Researcher: The target is the bacterial ATP-dependent Clp protease adapter protein ClpS.

Target sequence: MSTEQPAVTVRPAVSFAVASDEELERPYRVIVQNDDVTPMDFVVIVLRVFFGLDLARAEQVMLTAHYEGRALVTVLPLQEAQERVYQAHHAAREAGYPLTFYLEPDEQ

Starting binder: FRYIPGQKSTIYNFEINGYKIEAFTLDLIDDGNYFIVYITADNKYAIYAFVPGGLSEEELKEAAKEAAEEFVREVEEIEQ

A model of the two together, with the target as the first chain:
């Protein structure tokens, strides 16, 4: 399992949803979806670790998803968003939780 | 999301070779393991681990510190 050594043997590479270079730089909204299983504190840690939110913001996002069903986590270029969502899903599934993120184009 | 009464989370702060490390520990209720995340204070590096439960608070802190020292050695190699 992941230790102080870089033992990432169970992690596959980044997603194969290959988009053009221009699309990979376009901003996407990262959305977290509420579920009835994942502990609130686990969500906060995931938001801090994989999406770089400070504690106060991570708590706010978690509570918004809890009460409203979903919440905007952050906006990232598509390539980075895909990588971070993949890593967050991998950690959640390793912990046994169904925590789910998805991406939407950030269009005005 | 589930609020879990009595679920314990603990934050340890270490300073090792000039790196400030936050270690976030969460007691996973279902299987008795801890989920521990180590982050450098500048948020540039992070690693996580699952650690078997059943440790006293003192044993957990000692294990977290030892893991944080190993994490810092890895960070030092990357930044070299």
């Amino acid at each position: 399992m992941s230790t102080e050594q870089p033992a990432v043997t169970v992690r596959p590479a980044v997603s194969f949803a290959v988009a053009s270079d221009e699309e990979l730089e376009r901003p996407y909204r990262v959305i977290v979806q509420n579920d009835d299983v994942t502990p609130m504190d686990f969500v906060v840690i995931v938001l801090r670790v994989f999406f770089g939110l400070d504690l106060a913001r991570a708590e706010q996002v978690m509570l918004t998803a809890h009460y409203e069903g979903r919440a905007l986590v952050t906006v990232l270029p598509l390539q980075e968003a895909q990588e971070r969502v993949y890593q967050a899903h991998h950690a959640a599934r390793e912990a046994g939780y169904p925590l789910t993120f998805y991406l939407e184009p950030d269009e005005q | 999301f589930r609020y879990i009464p009595g679920q314990k989370s603990t934050i340890y702060n270490f300073e090792i070779n000039g790196y400030k490390i936050e270690a976030f520990t969460l007691d996973l209720i279902d299987d008795g393991n801890y989920f521990i995340v180590y982050i450098t204070a500048d948020n540039k590096y992070a690693i996580y681990a699952f650690v078997p439960g059943g440790l006293s608070e003192e044993e957990l802190k000692e294990a977290a510190k030892e893991a944080a020292e190993e994490f810092v050695r890895e960070v030092e190699e990357i930044e070299q």

All structures and binding effects here are computed predictions, not measurements.

The first variant is I47V. What does it do?

Modeller: Binder I47, on strand 4, has no lasting contact with the target, and predicted binding is about the same with valine. The pose shifts, but the shorter side chain finds no steady partner either. The parent sequence, meaning the best design so far, keeps I47.

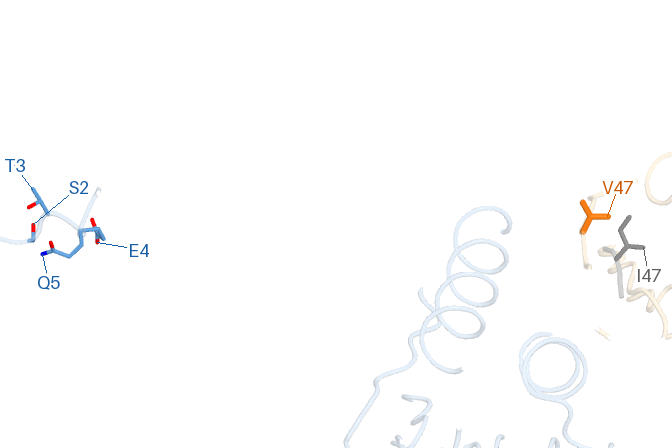
I47V is shown with target S2, T3, E4 and Q5, with the old side chain gray, the new one orange and target residues blue. Dashes in these pictures mark polar contacts in a single prediction; the text follows the consensus of the predictions, so the two can differ.

Researcher: What about L26K, on strand 2?

Modeller: The leucine lies against target D41, F42 and I45. Lysine makes a poorer predicted binder, with no reliable pose. Although target D41 offers an opposite charge, the neighboring F42 and I45 probably need a nonpolar cover. L26 stays.

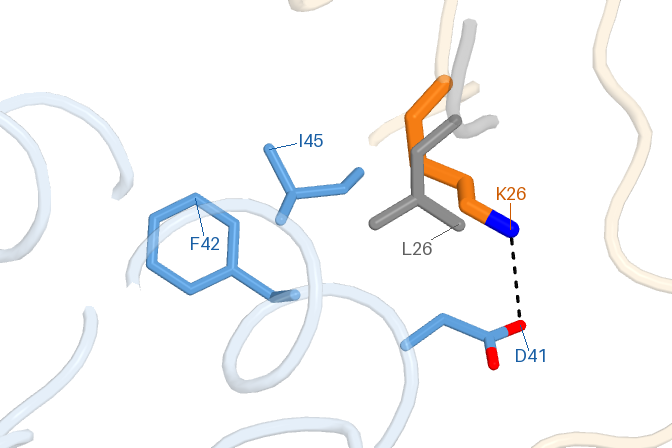
L26K is shown with target D41, F42 and I45.

Researcher: And F50H, on the binder's strand 4?

Modeller: The phenylalanine rests on target E94 and A95. The calculation has no clear preference, so the parent sequence stands. Histidine only grazes those two residues and target Q5 and P6, while binder F24 and F35 find new contacts that may compensate.

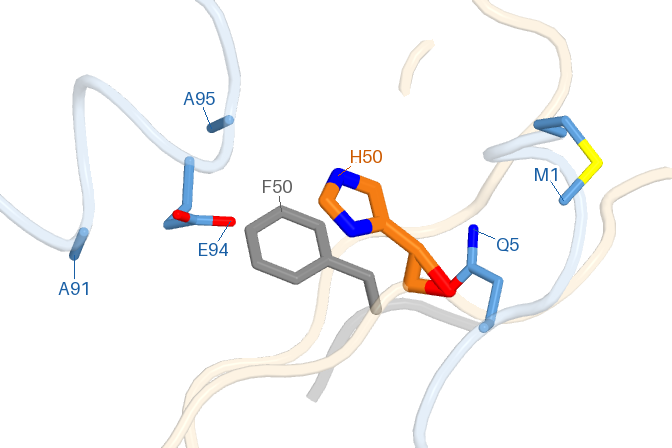
F50H is shown with target M1, Q5, A91, E94 and A95.

Researcher: How does E70D fare?

Modeller: E70 sits in the binder's helix without a steady target partner. The variant is about level by the score and is not kept. The pose moves, but aspartate preserves the charge and also stays off the interface.

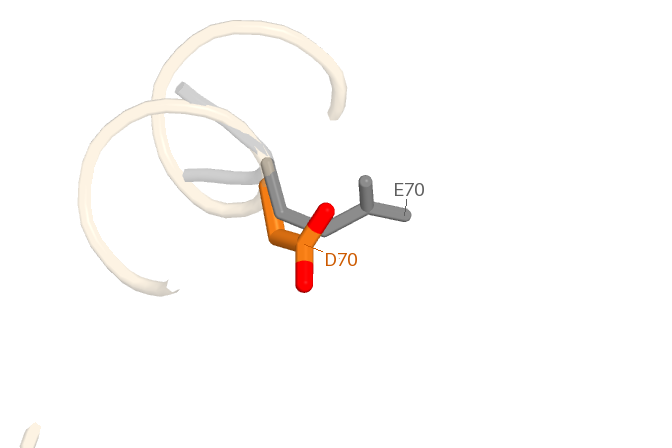
E70D is shown with the old binder laid onto the new pose and no target residue near enough to draw.

Researcher: What happens with R2N/V37F?

Modeller: Binder R2, in the N-terminal loop, forms backbone-to-backbone hydrogen bonds with target T38 and M40. Binder V37, on strand 3, touches target I45 and V49. Together the substitutions leave predicted binding about unchanged, and neither is kept.

Asparagine retains the backbone bonds, which need no particular side chain atoms. Phenylalanine additionally reaches target F42, V46, F50 and A91, but the pose shifts and binder Y48 loses its hydrogen bond to target E94. The gains and losses may cancel.

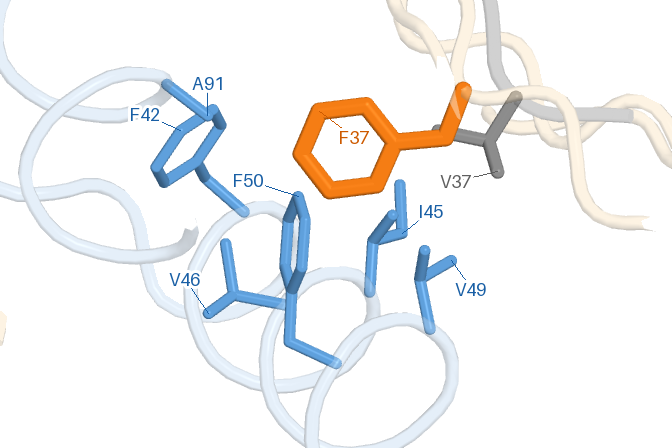
V37F is shown with target F42, I45, V46, V49, F50 and A91.

Researcher: What does F50L do in the binder?

Modeller: It removes the ring lying on target E94 and A95, and is expected neither to help nor to hurt. In a shifted pose, leucine just brushes target E94, while binder F35 reaches target A91 and A95. The ring appears dispensable, though the parent sequence retains it.

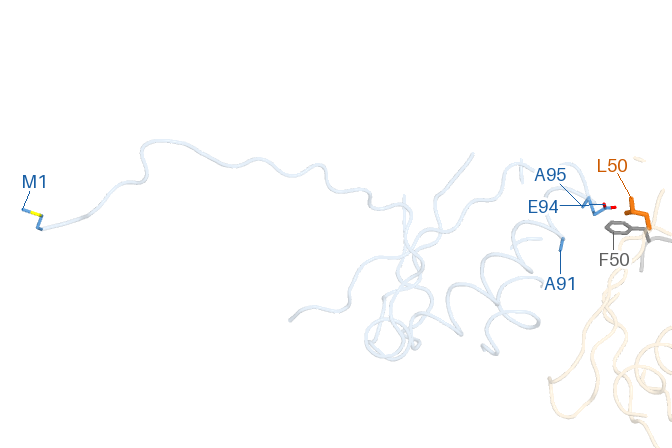
F50L is shown with target M1, A91, E94 and A95.

Researcher: And F1H, at the binder's N-terminus?

Modeller: F1 fills a pocket lined by target Q33, N34, D35, T38, M40, V43, M62, A65, H66 and L99, and its backbone hydrogen-bonds to N34, D35 and H66. Predicted binding is weaker with histidine, so F1 stays. No dependable pose emerges, but a polar ring is probably a poor match for the pocket's methionines, valine and leucine.

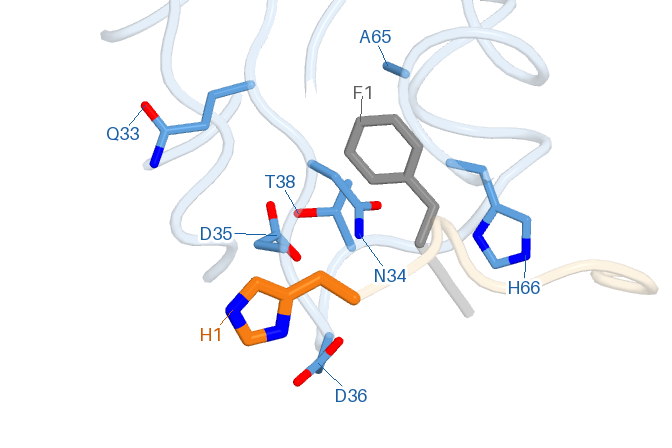
F1H is laid onto the earlier design's pose, with target Q33, N34, D35, D36, T38, A65 and H66.

Researcher: How about L26Q?

Modeller: This again replaces the leucine covering target D41, F42 and I45. It is disfavored by the calculation and is dropped, with no trustworthy placement on the target. Glutamine is uncharged, so the problem it shares with lysine is probably the loss of hydrophobic packing.

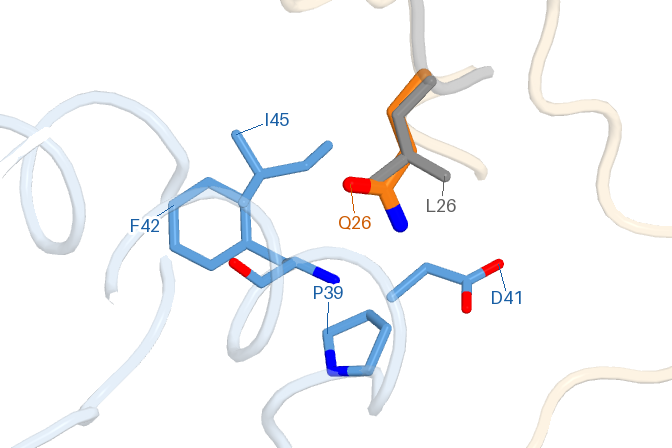
L26Q is shown with target P39, D41, F42 and I45.

Researcher: What is the effect of E74N?

Modeller: E74, in the binder's helix, makes no persistent target contact. The variant is a comparable predicted binder and is not adopted. Asparagine makes no such contact either, suggesting that this charge matters little to the interface.

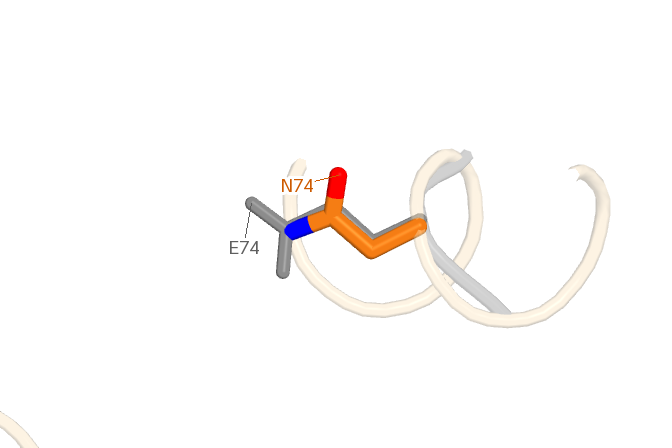
E74N is shown with the old binder laid onto the new pose and no target residue within drawing range.

Researcher: And I4V?

Modeller: Binder I4, in the N-terminal loop, leans on target P39. Predicted binding holds steady, and the parent sequence is unchanged. Valine touches the same proline, so a smaller branched side chain seems sufficient.

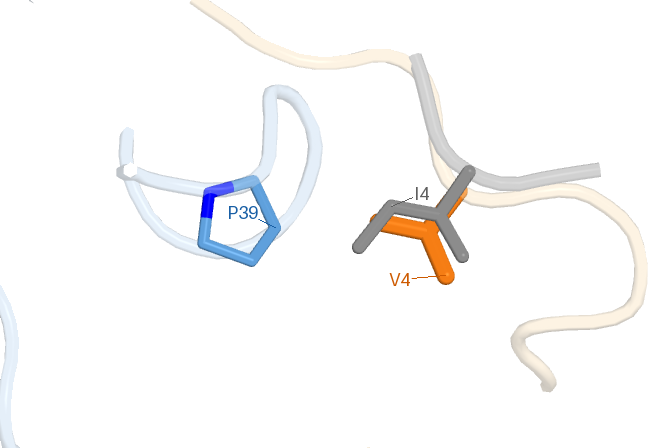
I4V is shown with target P39.

Researcher: What about Y48F, on strand 4?

Modeller: The tyrosine contacts target F50 and A91 and hydrogen-bonds to target H90 and E94. Predicted binding is stronger with phenylalanine, and Y48F enters the parent sequence.

The pose shifts, setting the ring against target H90, A91 and E94, while binder F24 gains target V49. A hydroxyl must shed water to enter an interface, and its hydrogen bonds here may not repay that cost.

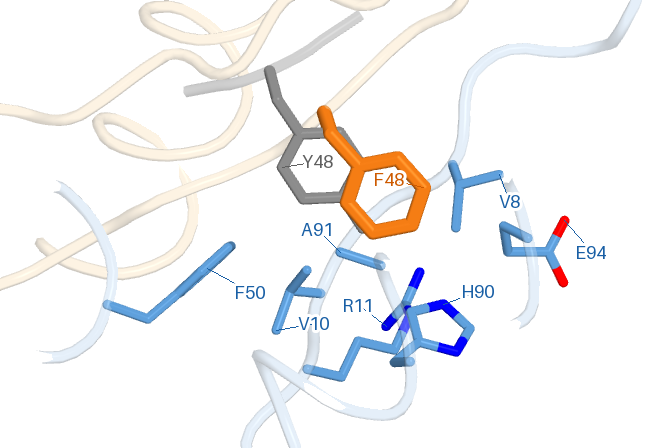
Y48F is shown with target V8, V10, R11, F50, H90, A91 and E94.

Researcher: With F48 in place, what does V37A do?

Modeller: Binder V37 now touches target I45, V49 and F50. Alanine gives a far better predicted binder and is carried forward.

It touches only target V49, but binder F24 gains target I45, binder L28 gains target Y97, and binder F35 gains target A91. A small residue may let its neighbors settle onto the target. Size alone is an incomplete explanation, since phenylalanine here is tolerated in the earlier variant carrying R2N and Y48.

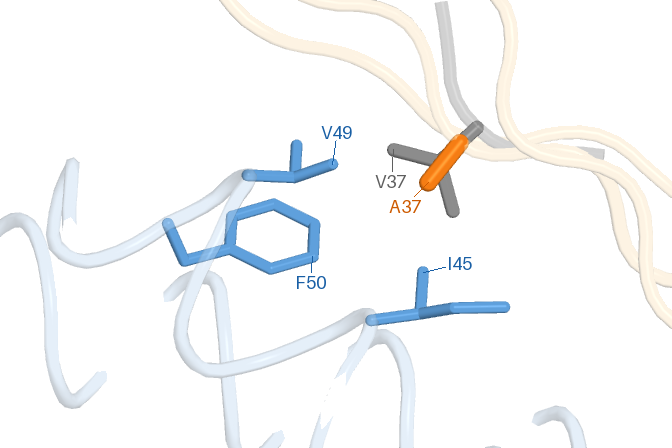
V37A is shown with target I45, V49 and F50.

Researcher: And Y38R, next along strand 3?

Modeller: The tyrosine only skims target V49. The variant is far inferior by the score, so Y38 stays. Arginine lies against that valine, but the pose shifts: binder F35 loses target F42 and A91, and binder A37 loses target V49. That lost packing may explain the drop, and repulsion from nearby target R48 could contribute.

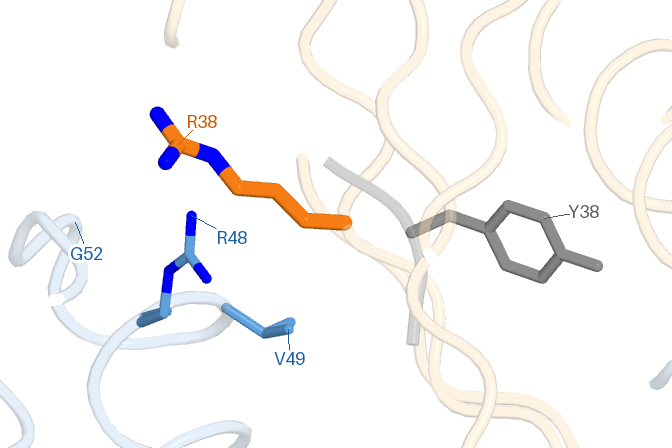
Y38R is shown with target R48, V49 and G52.

Researcher: How does N33R compare?

Modeller: Binder N33, also on strand 3, has no stable contact with the target. Arginine is favored by the calculation and joins the parent sequence. It hydrogen-bonds to the backbone of target E94, plausibly because of its longer reach. Elsewhere, the backbone of binder A46 bonds to target Q87 and binder F48 gains target F50, while binder Y3 loses target M40.

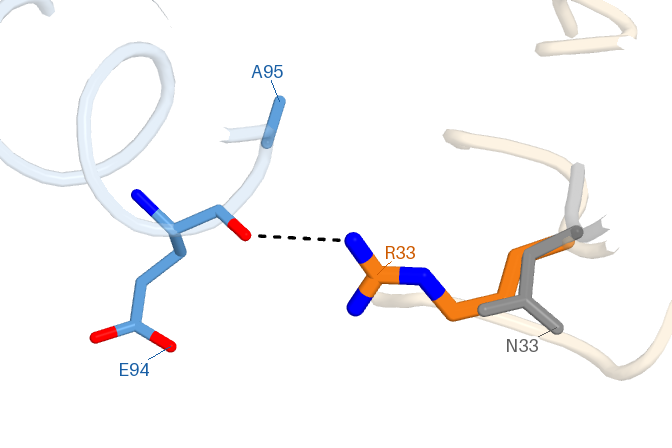
N33R is shown with target E94 and A95.

Researcher: What about R33L/I39K?

Modeller: Binder R33 holds that bond to target E94, and binder I39, on the same strand, touches target V49. The pair makes little difference to predicted binding and is not kept. Leucine loses the bond, while lysine maintains the valine contact, probably through its hydrocarbon stem. A loss at one position could be masking a gain at the other.

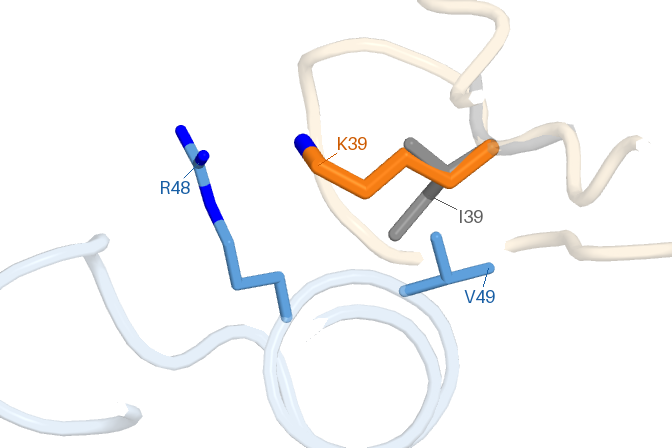
I39K is shown with target R48 and V49.

Researcher: And Y38L/I39K?

Modeller: Both old residues meet target V49, Y38 only faintly. This pair is expected to help, and both substitutions are carried forward.

Leucine still only grazes the valine, and lysine rests on it as isoleucine does. Binder Y3 regains target M40, binder N43 meets target G52, and binder A46 meets target V49. The local contacts do not explain the gain, and neither substitution appears alone, so the credit belongs to the pair.

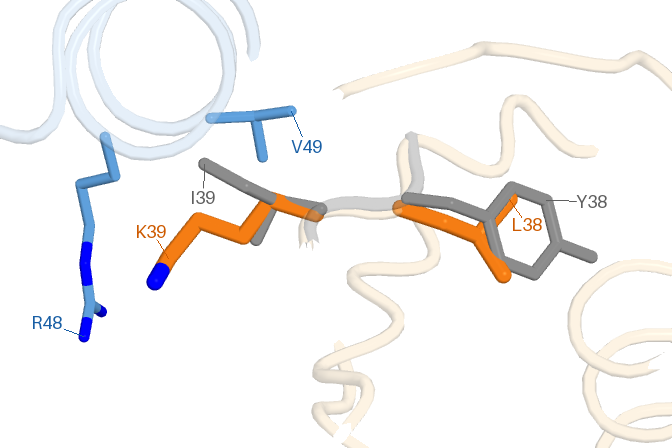
Y38L/I39K is shown with target R48 and V49.

Researcher: What happens with F1M/R2I?

Modeller: Binder F1 occupies the pocket, and binder R2 pairs with the backbone of target T38 and M40. The variant roughly ties with the parent sequence by the score and is not adopted.

The backbone hydrogen bonds survive at both positions. Methionine's packing narrows to target V43 and M62, while isoleucine adds target V37. A flexible hydrophobic residue may suit the pocket, though isoleucine could be offsetting a loss.

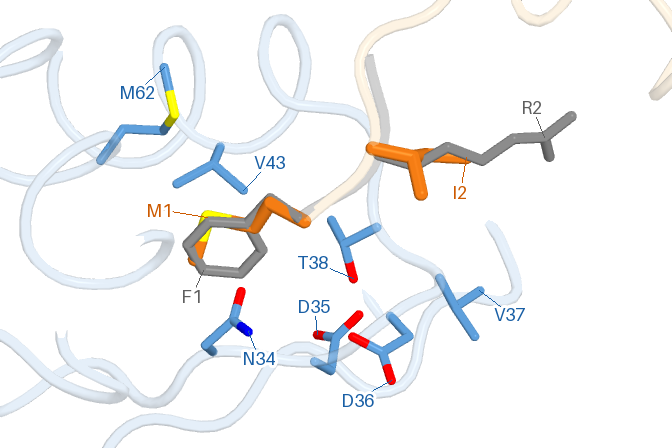
F1M/R2I is shown with target N34, D35, D36, V37, T38, V43 and M62.

Researcher: Which design is best overall?

Modeller: The one carrying N33R/V37A/Y38L/I39K/Y48F. Its predicted binding is far stronger than that of the starting binder, and its interface is modelled with confidence.

Final sequence: FRYIPGQKSTIYNFEINGYKIEAFTLDLIDDGRYFIALKTADNKYAIFAFVPGGLSEEELKEAAKEAAEEFVREVEEIEQ

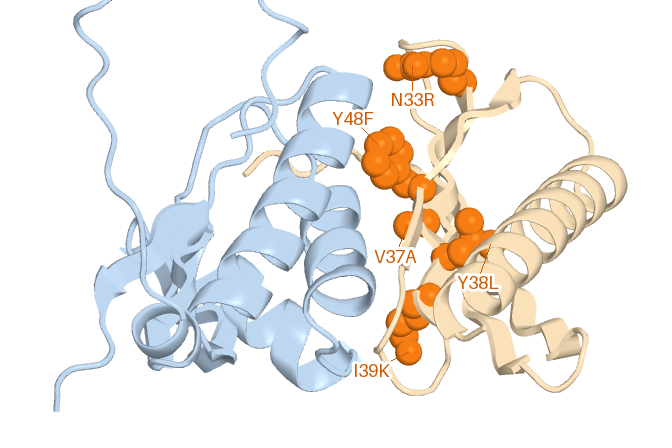
The final complex is shown with the target pale blue, the binder pale orange and the side chains that differ from the start as orange spheres.

Researcher: What does this target want from a binder?

Modeller: The predictions favor a hydrophobic first residue in the pocket around target V43 and M62, held by backbone hydrogen bonds from binder positions 1 and 2. Phenylalanine serves, as does methionine alongside R2I.

On the binder's sheet, they favor nonpolar F24, L26 and F35 over the target helix bearing F42, I45 and V49, with a small alanine at binder position 37. At binder position 48, phenylalanine is preferred to tyrosine against target H90, A91 and E94. Arginine at 33 is favored and reaches the backbone of target E94, while binder L38 and K39 are favored together. Binder positions 4, 47, 50, 70 and 74 tolerate the substitutions tried.

The calculations argue against histidine at binder position 1, polar or charged side chains at 26 and, most strongly, arginine at 38.